A tryptophan on a strand of bacterial Immunity protein 8 is the landmark of this site, which also includes a glycine-rich loop and a stretch of glutamates and tyrosines. The binder is an 80-residue miniprotein. All structures here are modeled, so every effect on binding is a prediction, not a measurement.

Target: MNKLDIKGIDFGSENLEIYTPEVSGNFCVWLNLTIGLENIDGGHLFQVGICTTSWLEHQTLAKDFYIPRHMIIVNGFDYKLIKSTIDEIISSAERPTWEQSLQVLCRFFSWEYEDYQS

Starting binder: MKLPKELLEKAEKILKKEAEKIAEKYPDKKPSILIRGYKKSPNEIAFRLMVFFPGEQRFKIVAAVDVVIEGGEARIRVFR

A model of the two together, with the target as the first chain:
């Protein structure tokens, strides 16, 4: 079983410990995650959306539907809760190989190669 | 691990040229464009050209360059 490690979480240059969205109950913020193997330097880039229910409501009022992919729905921007939730997802994705773990991670997070076609 | 500085600079230069093409292609949309560098493994540094158009959900990776050491030799790999 290969242990996964989160190497970094960022939203541009924002300090996530104190970050406050402009509208506290209505946002969709996409975080960058670097996830790799424990004790091996480096990782792959993933993205996850942190979105409120009010934000989703506004999307469906504008277009009648919204198909969420790779999102965590929250009531507000509480970084501690968001981080612990991401950690739980990552732990649940641990498998015997990186390739197997990656398949699980891609169910929750947008992987850097997801939309890339040469 | 120390990767050759000249290859790292070449990787960034390739993506800066791609970024200029995107900015020229969409002058009225004014997409947010950034080049993100990060370590992918002890022997590999990745550069990603990321573009966000207003109204989209997230940044999309539209071009990539990896600088990697394989068999003791440094190489550059470009993906478009």
């Amino acid at each position: 079983m290969n242990k996964l490690d989160i190497k970094g979480i960022d939203f541009g240059s924002e300090n996530l410990e104190i970050y406050t969205p402009e509208v506290s109950g209505n946002f969709c913020v996409w975080l960058n995650l670097t996830i790799g193997l424990e004790n091996i330097d480096g990782g792959h880039l993933f993205q996850v959306g942190i979105c409120t229910t009010s934000w989703l409501e506004h999307q469906t009022l504008a277009k009648d539907f919204y198909i969420p992919r790779h999102m965590i729905i929250v009531n507000g921007f509480d970084y501690k809760l968001i981080k612990s939730t991401i950690d739980e997802i990552i732990s649940s994705a641990e498998r015997p190989t990186w390739e197997q773990s990656l398949q699980v991670l891609c169910r929750f997070f947008s992987w850097e190669y997801e939309d890339y076609q040469s | 691990m120390k990767l050759p500085k000249e290859l790292l600079e070449k990787a960034e230069k390739i993506l800066k040229k791609e970024a200029e093409k995107i900015a020229e292609k969409y002058p009225d949309k004014k997409p947010s464009i950034l080049i993100r560098g990060y370590k992918k493994s002890p022997n590999e540094i990745a550069f990603r050209l990321m573009v966000f158009f207003p109204g989209e959900q997230r940044f999309k990776i539209v071009a990539a360059v990896d600088v990697v050491i394989e068999g003791g030799e440094a190489r550059i790999r470009v993906f478009r």

Each mutant is built on the best design so far, the incumbent, and compared with it. Swaps are always in the binder.

The first mutant combines p.Lys39His and p.Arg58Pro. Lys39 forms a salt bridge with target Asp41, while Arg58 rests on target Trp30 and hydrogen-bonds to Ser110. It ranks lower. No reliable pose emerges, so losing these long cationic side chains is only a plausible cause.

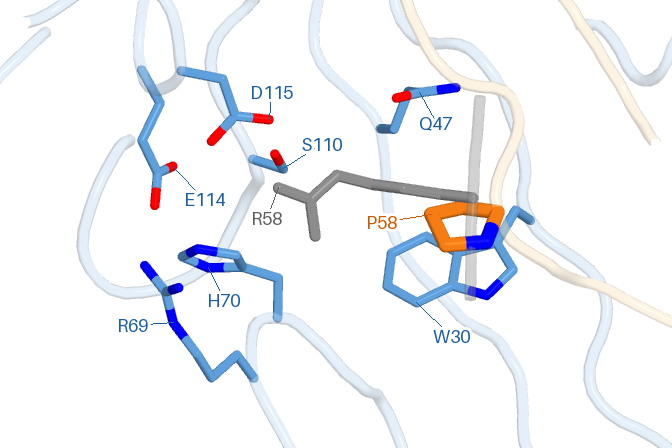
The p.Arg58Pro swap near target Trp30 and Ser110, with the old side chain gray, the new one orange and target residues blue. The close-ups each come from a single predicted structure, whose polar contacts are dashed; the text goes by what most predictions agree on, which may be fewer bonds.

Next come p.Lys40Thr and p.Gln57Ile. Lys40 bonds backbone to backbone with target Gly43, leans on His44 and hydrogen-bonds to Tyr113; Gln57 grazes target Trp30. The calculation disfavors the pair. The binder's placement is again uncertain, though threonine may be too short to reach the tyrosine.

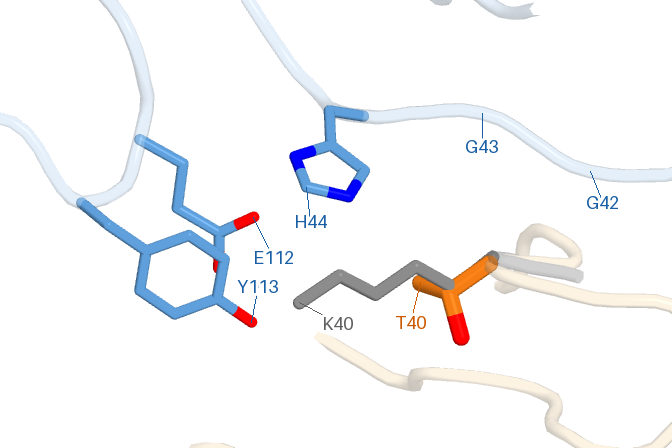
The p.Lys40Thr swap near target Gly43, His44 and Tyr113.

On its own, p.Arg58Lys changes the loop residue that meets target Trp30 and Ser110. Predicted affinity increases, making this the incumbent. Lysine lies against both residues and adds a salt bridge to target Glu114, which probably outweighs the lost hydrogen bond to the serine.

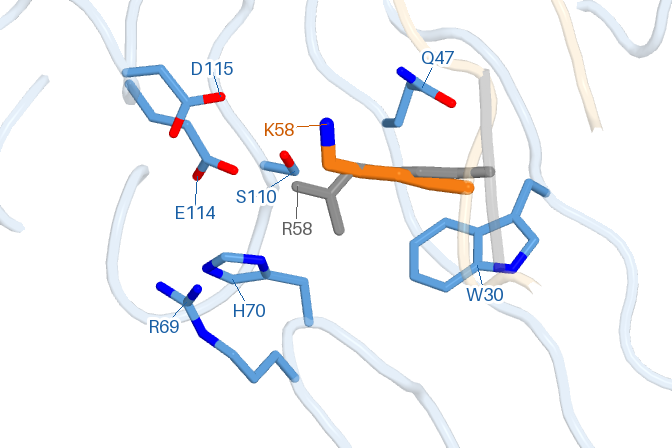
The p.Arg58Lys swap near target Trp30, Ser110 and Glu114.

With p.Lys39Arg and p.Phe79Arg, the swaps fall on the partner of target Asp41 and on a phenylalanine that now has no steady contact. The mutant is superior by the score, and both are kept. Arg39 retains the contacts with the target's loop, minus the salt bridge in this model, and Arg79 settles against target Tyr116. That added contact may help, but the swaps cannot be credited separately.

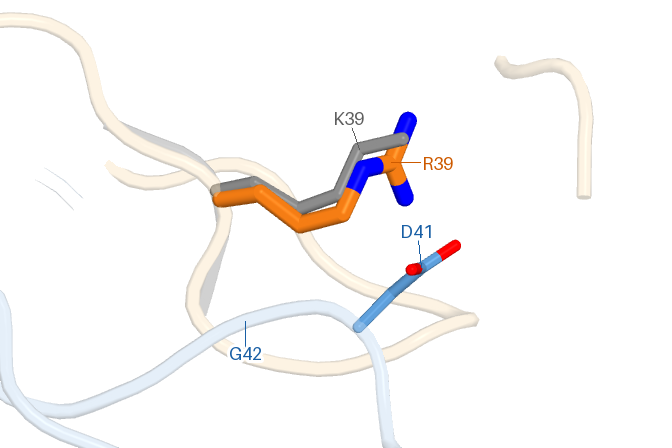
The p.Lys39Arg swap beside target Asp41 and Gly42.

The following mutant pairs p.Arg39Lys with p.Lys40Phe. Arg39 lies along target Asp41 and Gly42; Lys40 currently pairs with target Glu112 and hydrogen-bonds to Tyr113. It ranks far lower. Lys39 regains the Asp41 salt bridge, but Phe40, although it touches target His44 and Tyr113, cannot replace the polar bonds of the lysine tip, a likely cost.

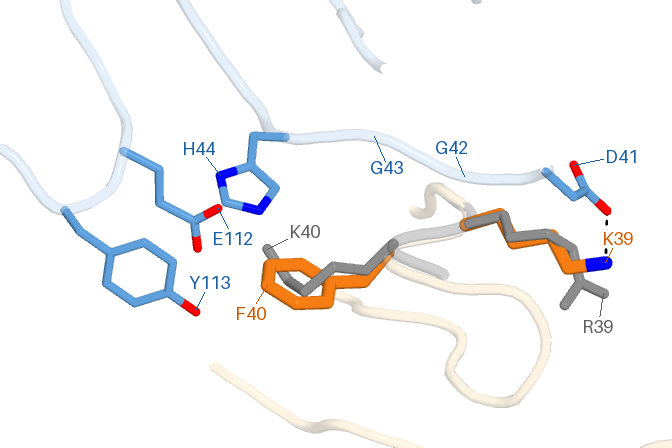
The p.Lys40Phe and p.Arg39Lys swaps near target Asp41, His44, Glu112 and Tyr113.

Taken alone, p.Lys40Phe replaces that same partner of target Glu112 and Tyr113. Predicted affinity decreases, though less steeply. The backbone bond to target Gly43 survives and the ring meets His44 and Tyr113, but binder Arg48 also loses its hydrogen bond to Tyr113. This pocket seems to prefer a charged donor to aromatic bulk.

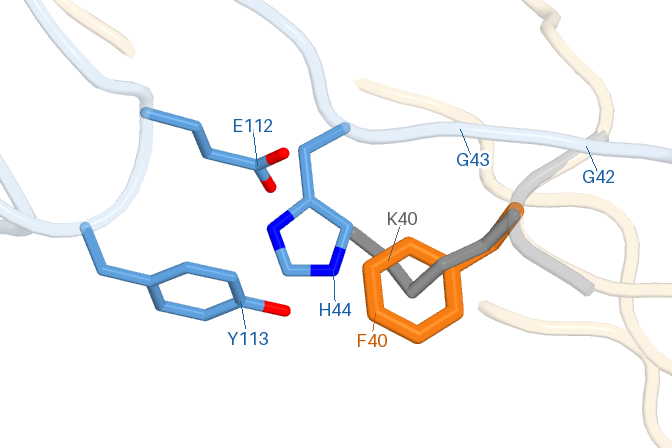
The p.Lys40Phe swap near target His44, Glu112 and Tyr113.

In the binder's loop, p.Gln57Pro accompanies p.Phe59Pro. By now Gln57 contacts target Trp30, Tyr66, Ile67 and Met71, partly through hydrogen bonds, while Phe59 rests on Trp30 and bonds to Gln47 through its backbone. The calculation favors this mutant, which becomes the incumbent. Pro57 nestles against target Cys28, Trp30 and Trp55, whereas Pro59 only brushes the surface. Proline sits well on aromatic rings and restricts backbone motion, so a better-fitting, stiffer loop may explain the joint gain.

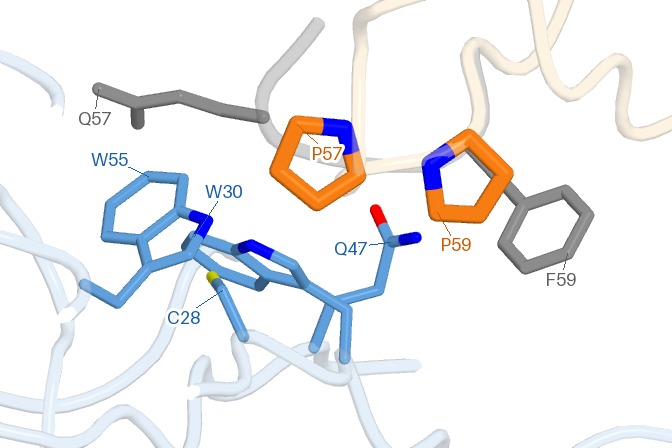
The p.Gln57Pro and p.Phe59Pro swaps near target Cys28, Trp30 and Trp55, with the old binder laid onto the new pose.

On this background, p.Arg39Lys and p.Lys40Phe are combined again. Arg39 now forms a salt bridge with target Asp41, and Lys40 engages Gly43, His44 and Tyr113. The result is far inferior by the score. Lys39 has no lasting contact, Phe40 lies against target Thr34 and Gly43 without the backbone bond, and binder Arg36 loses target Asn32, Thr34 and Leu45. The whole strand appears to have slipped.

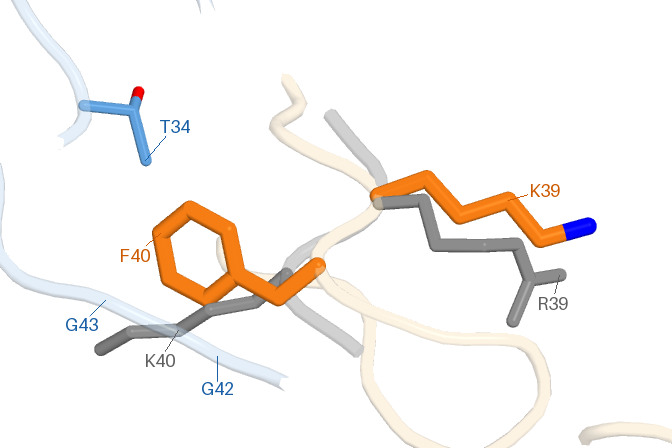
The p.Lys40Phe and p.Arg39Lys swaps near target Thr34, Gly42 and Gly43, with the old binder laid onto the new pose.

Another mutant carries p.Met50Leu and p.Lys58Ala. Met50 skims target Asn32 and Gln47; Lys58 lies on target Trp30 and Gln47 and hydrogen-bonds to Ser110. This one ranks lower. Leu50 is just as peripheral, but Ala58 keeps only Trp30, and neighboring Pro57 loses its hold on target Cys28 and Trp30. Shortening the lysine is the likelier culprit.

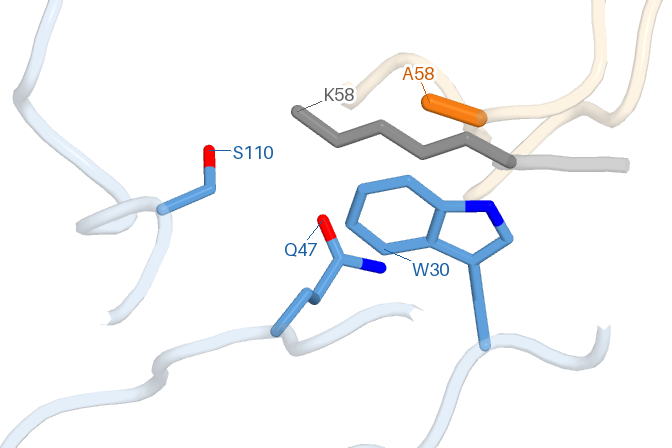
The p.Lys58Ala swap near target Trp30, Gln47 and Ser110.

Now p.Lys40Phe is tested singly in the proline-containing binder, where the lysine meets target Gly43, His44 and Tyr113. Predicted affinity decreases sharply. Phe40 keeps the backbone bond but trades His44 and Tyr113 for target Leu45, and binder Arg36 again loses its contacts around target Thr34. This swap alone evidently suffices to disturb the strand.

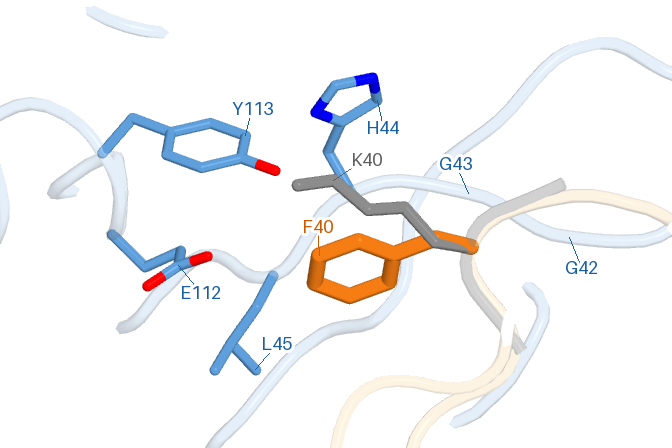
The p.Lys40Phe swap near target His44, Leu45 and Tyr113.

The single swap p.Arg39Lys alters the side chain paired with target Asp41. The rank is essentially unchanged, and the incumbent stays. Lysine reproduces the salt bridge and the contacts with target Gly42 and Gly43. Either cation seems to serve here, which hints that Arg79 contributed more to the earlier joint gain.

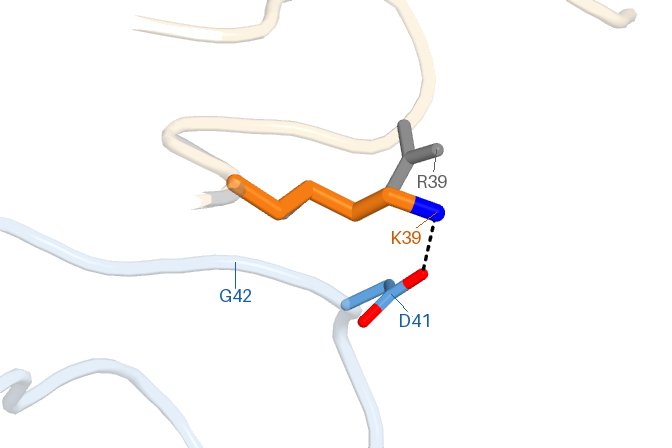
The p.Arg39Lys swap beside target Asp41 and Gly42.

With p.Asp66Asn, a charge is removed from a binder residue at the fringe of target Tyr113. The calculation is indifferent, and the swap is not kept. Asparagine makes the same glancing contact, so the charge probably matters little.

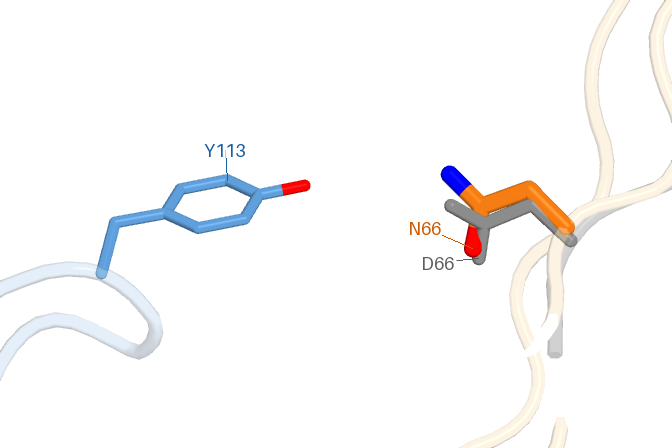
The p.Asp66Asn swap near target Tyr113.

Then p.Lys40Phe is joined by p.Ala74Gly. The lysine holds target Gly43, His44 and Tyr113, while the alanine has no stable target contact. The pair is strongly disfavored by the calculation. Gly74 stays out of contact; Phe40 lies against target Thr34, Gly42 and Gly43, its backbone bond shifted to Gly42. Binder Arg36 is dislodged too, consistent with a misaligned strand.

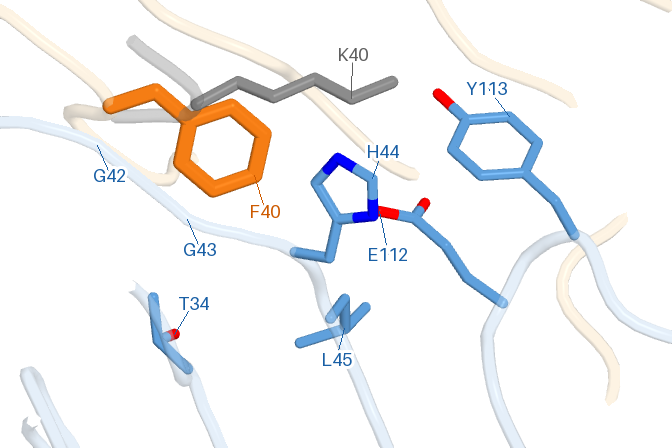
The p.Lys40Phe swap near target Thr34, Gly42 and Gly43.

A further mutant couples p.Lys40Phe with p.Arg75Tyr, replacing the same lysine and an arginine with no regular target partner. It is inferior by the score. Phe40 again turns to target Leu45, giving up Tyr113, and binder Arg36 moves toward target Asp10 and Gly12. The drop is smaller than for Phe40 alone, which the contacts do not explain, since Tyr75 makes none consistently.

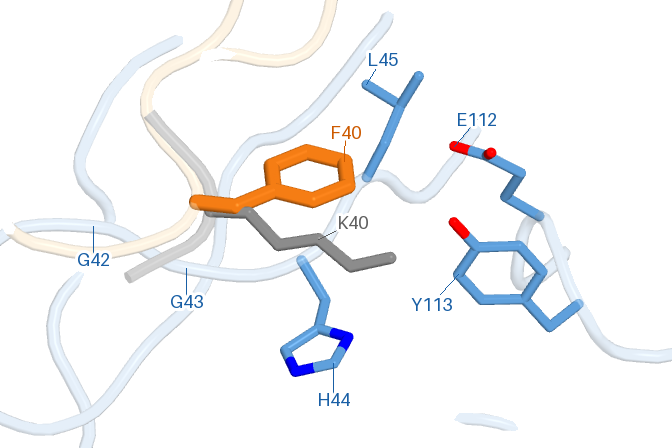
The p.Lys40Phe swap near target Gly43, Leu45 and Tyr113.

The swaps p.Arg36Leu and p.Ile45Glu come together. Arg36 forms a salt bridge with target Asp10, hydrogen-bonds to Thr34 and lies across Asn32 and Leu45; binder Ile45 has no persistent target contact. Predicted affinity decreases greatly. The model cannot place the binder with confidence. Leucine could make neither polar bond, though the glutamate might also unsettle the binder's fold.

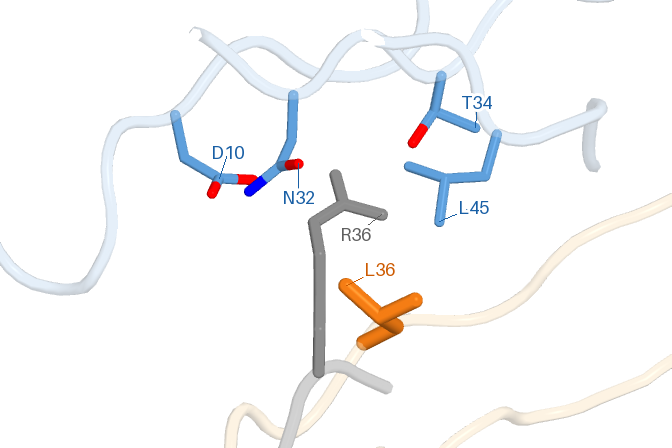
The p.Arg36Leu swap near target Asp10, Asn32, Thr34 and Leu45, with the mutant laid onto the earlier pose.

With p.Arg36Gln and p.Pro57Lys, that arginine changes along with the proline cradled by target Cys28, Trp30 and Trp55. The mutant ranks much lower and yields no trustworthy pose. Glutamine lacks the charge to pair with target Asp10, and lysine may suit the aromatic patch poorly; either could be responsible.

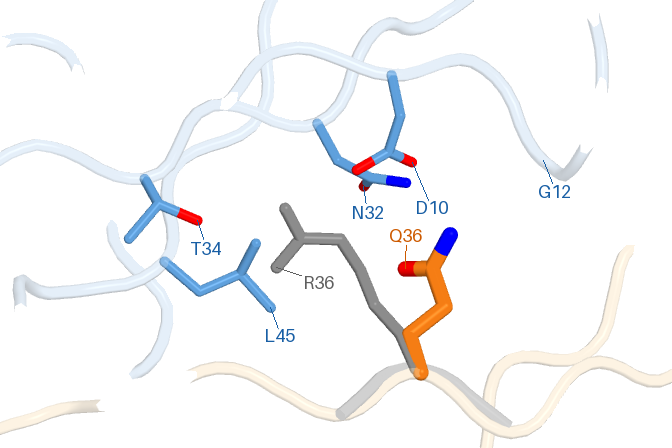
The p.Arg36Gln swap near target Asp10, Thr34 and Leu45, with the mutant laid onto the earlier pose.

The best design overall carries p.Lys39Arg, p.Gln57Pro, p.Arg58Lys, p.Phe59Pro and p.Phe79Arg. It ranks far higher than the start, with a confidently predicted interface.

Final binder: MKLPKELLEKAEKILKKEAEKIAEKYPDKKPSILIRGYRKSPNEIAFRLMVFFPGEPKPKIVAAVDVVIEGGEARIRVRR

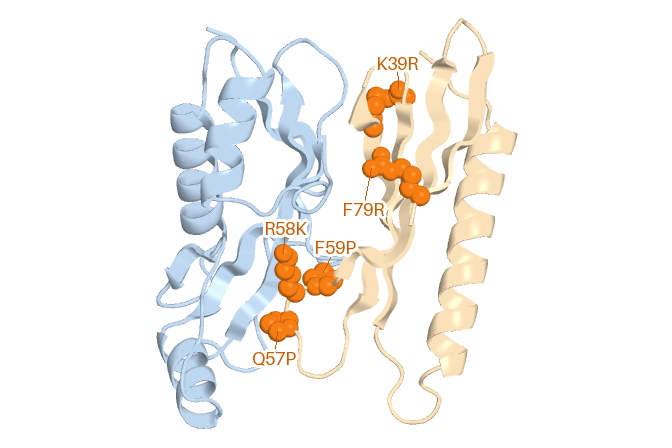
The final complex, target pale blue and binder pale orange, with side chains that differ from the start as orange spheres.

The predictions favor a binder that meets this target's acidic residues with long cationic side chains, on a strand whose backbone bonds to target Gly43. That means Arg36 for target Asp10 and Thr34, arginine or lysine at binder position 39 for Asp41, and Lys40 for His44 and Tyr113. Binder Tyr38 and Arg48, never varied, hold target Glu112, while Arg79 reaches target Tyr113 and Tyr116. Around target Trp30, the calculation favors Lys58 flanked by prolines, with Pro57 also meeting target Trp55.

The clearest thing to avoid is phenylalanine at binder position 40, disfavored in every background tried. Removing the positive charge at position 36 or 58 also accompanies lower predicted affinity, although both were tested only alongside other swaps.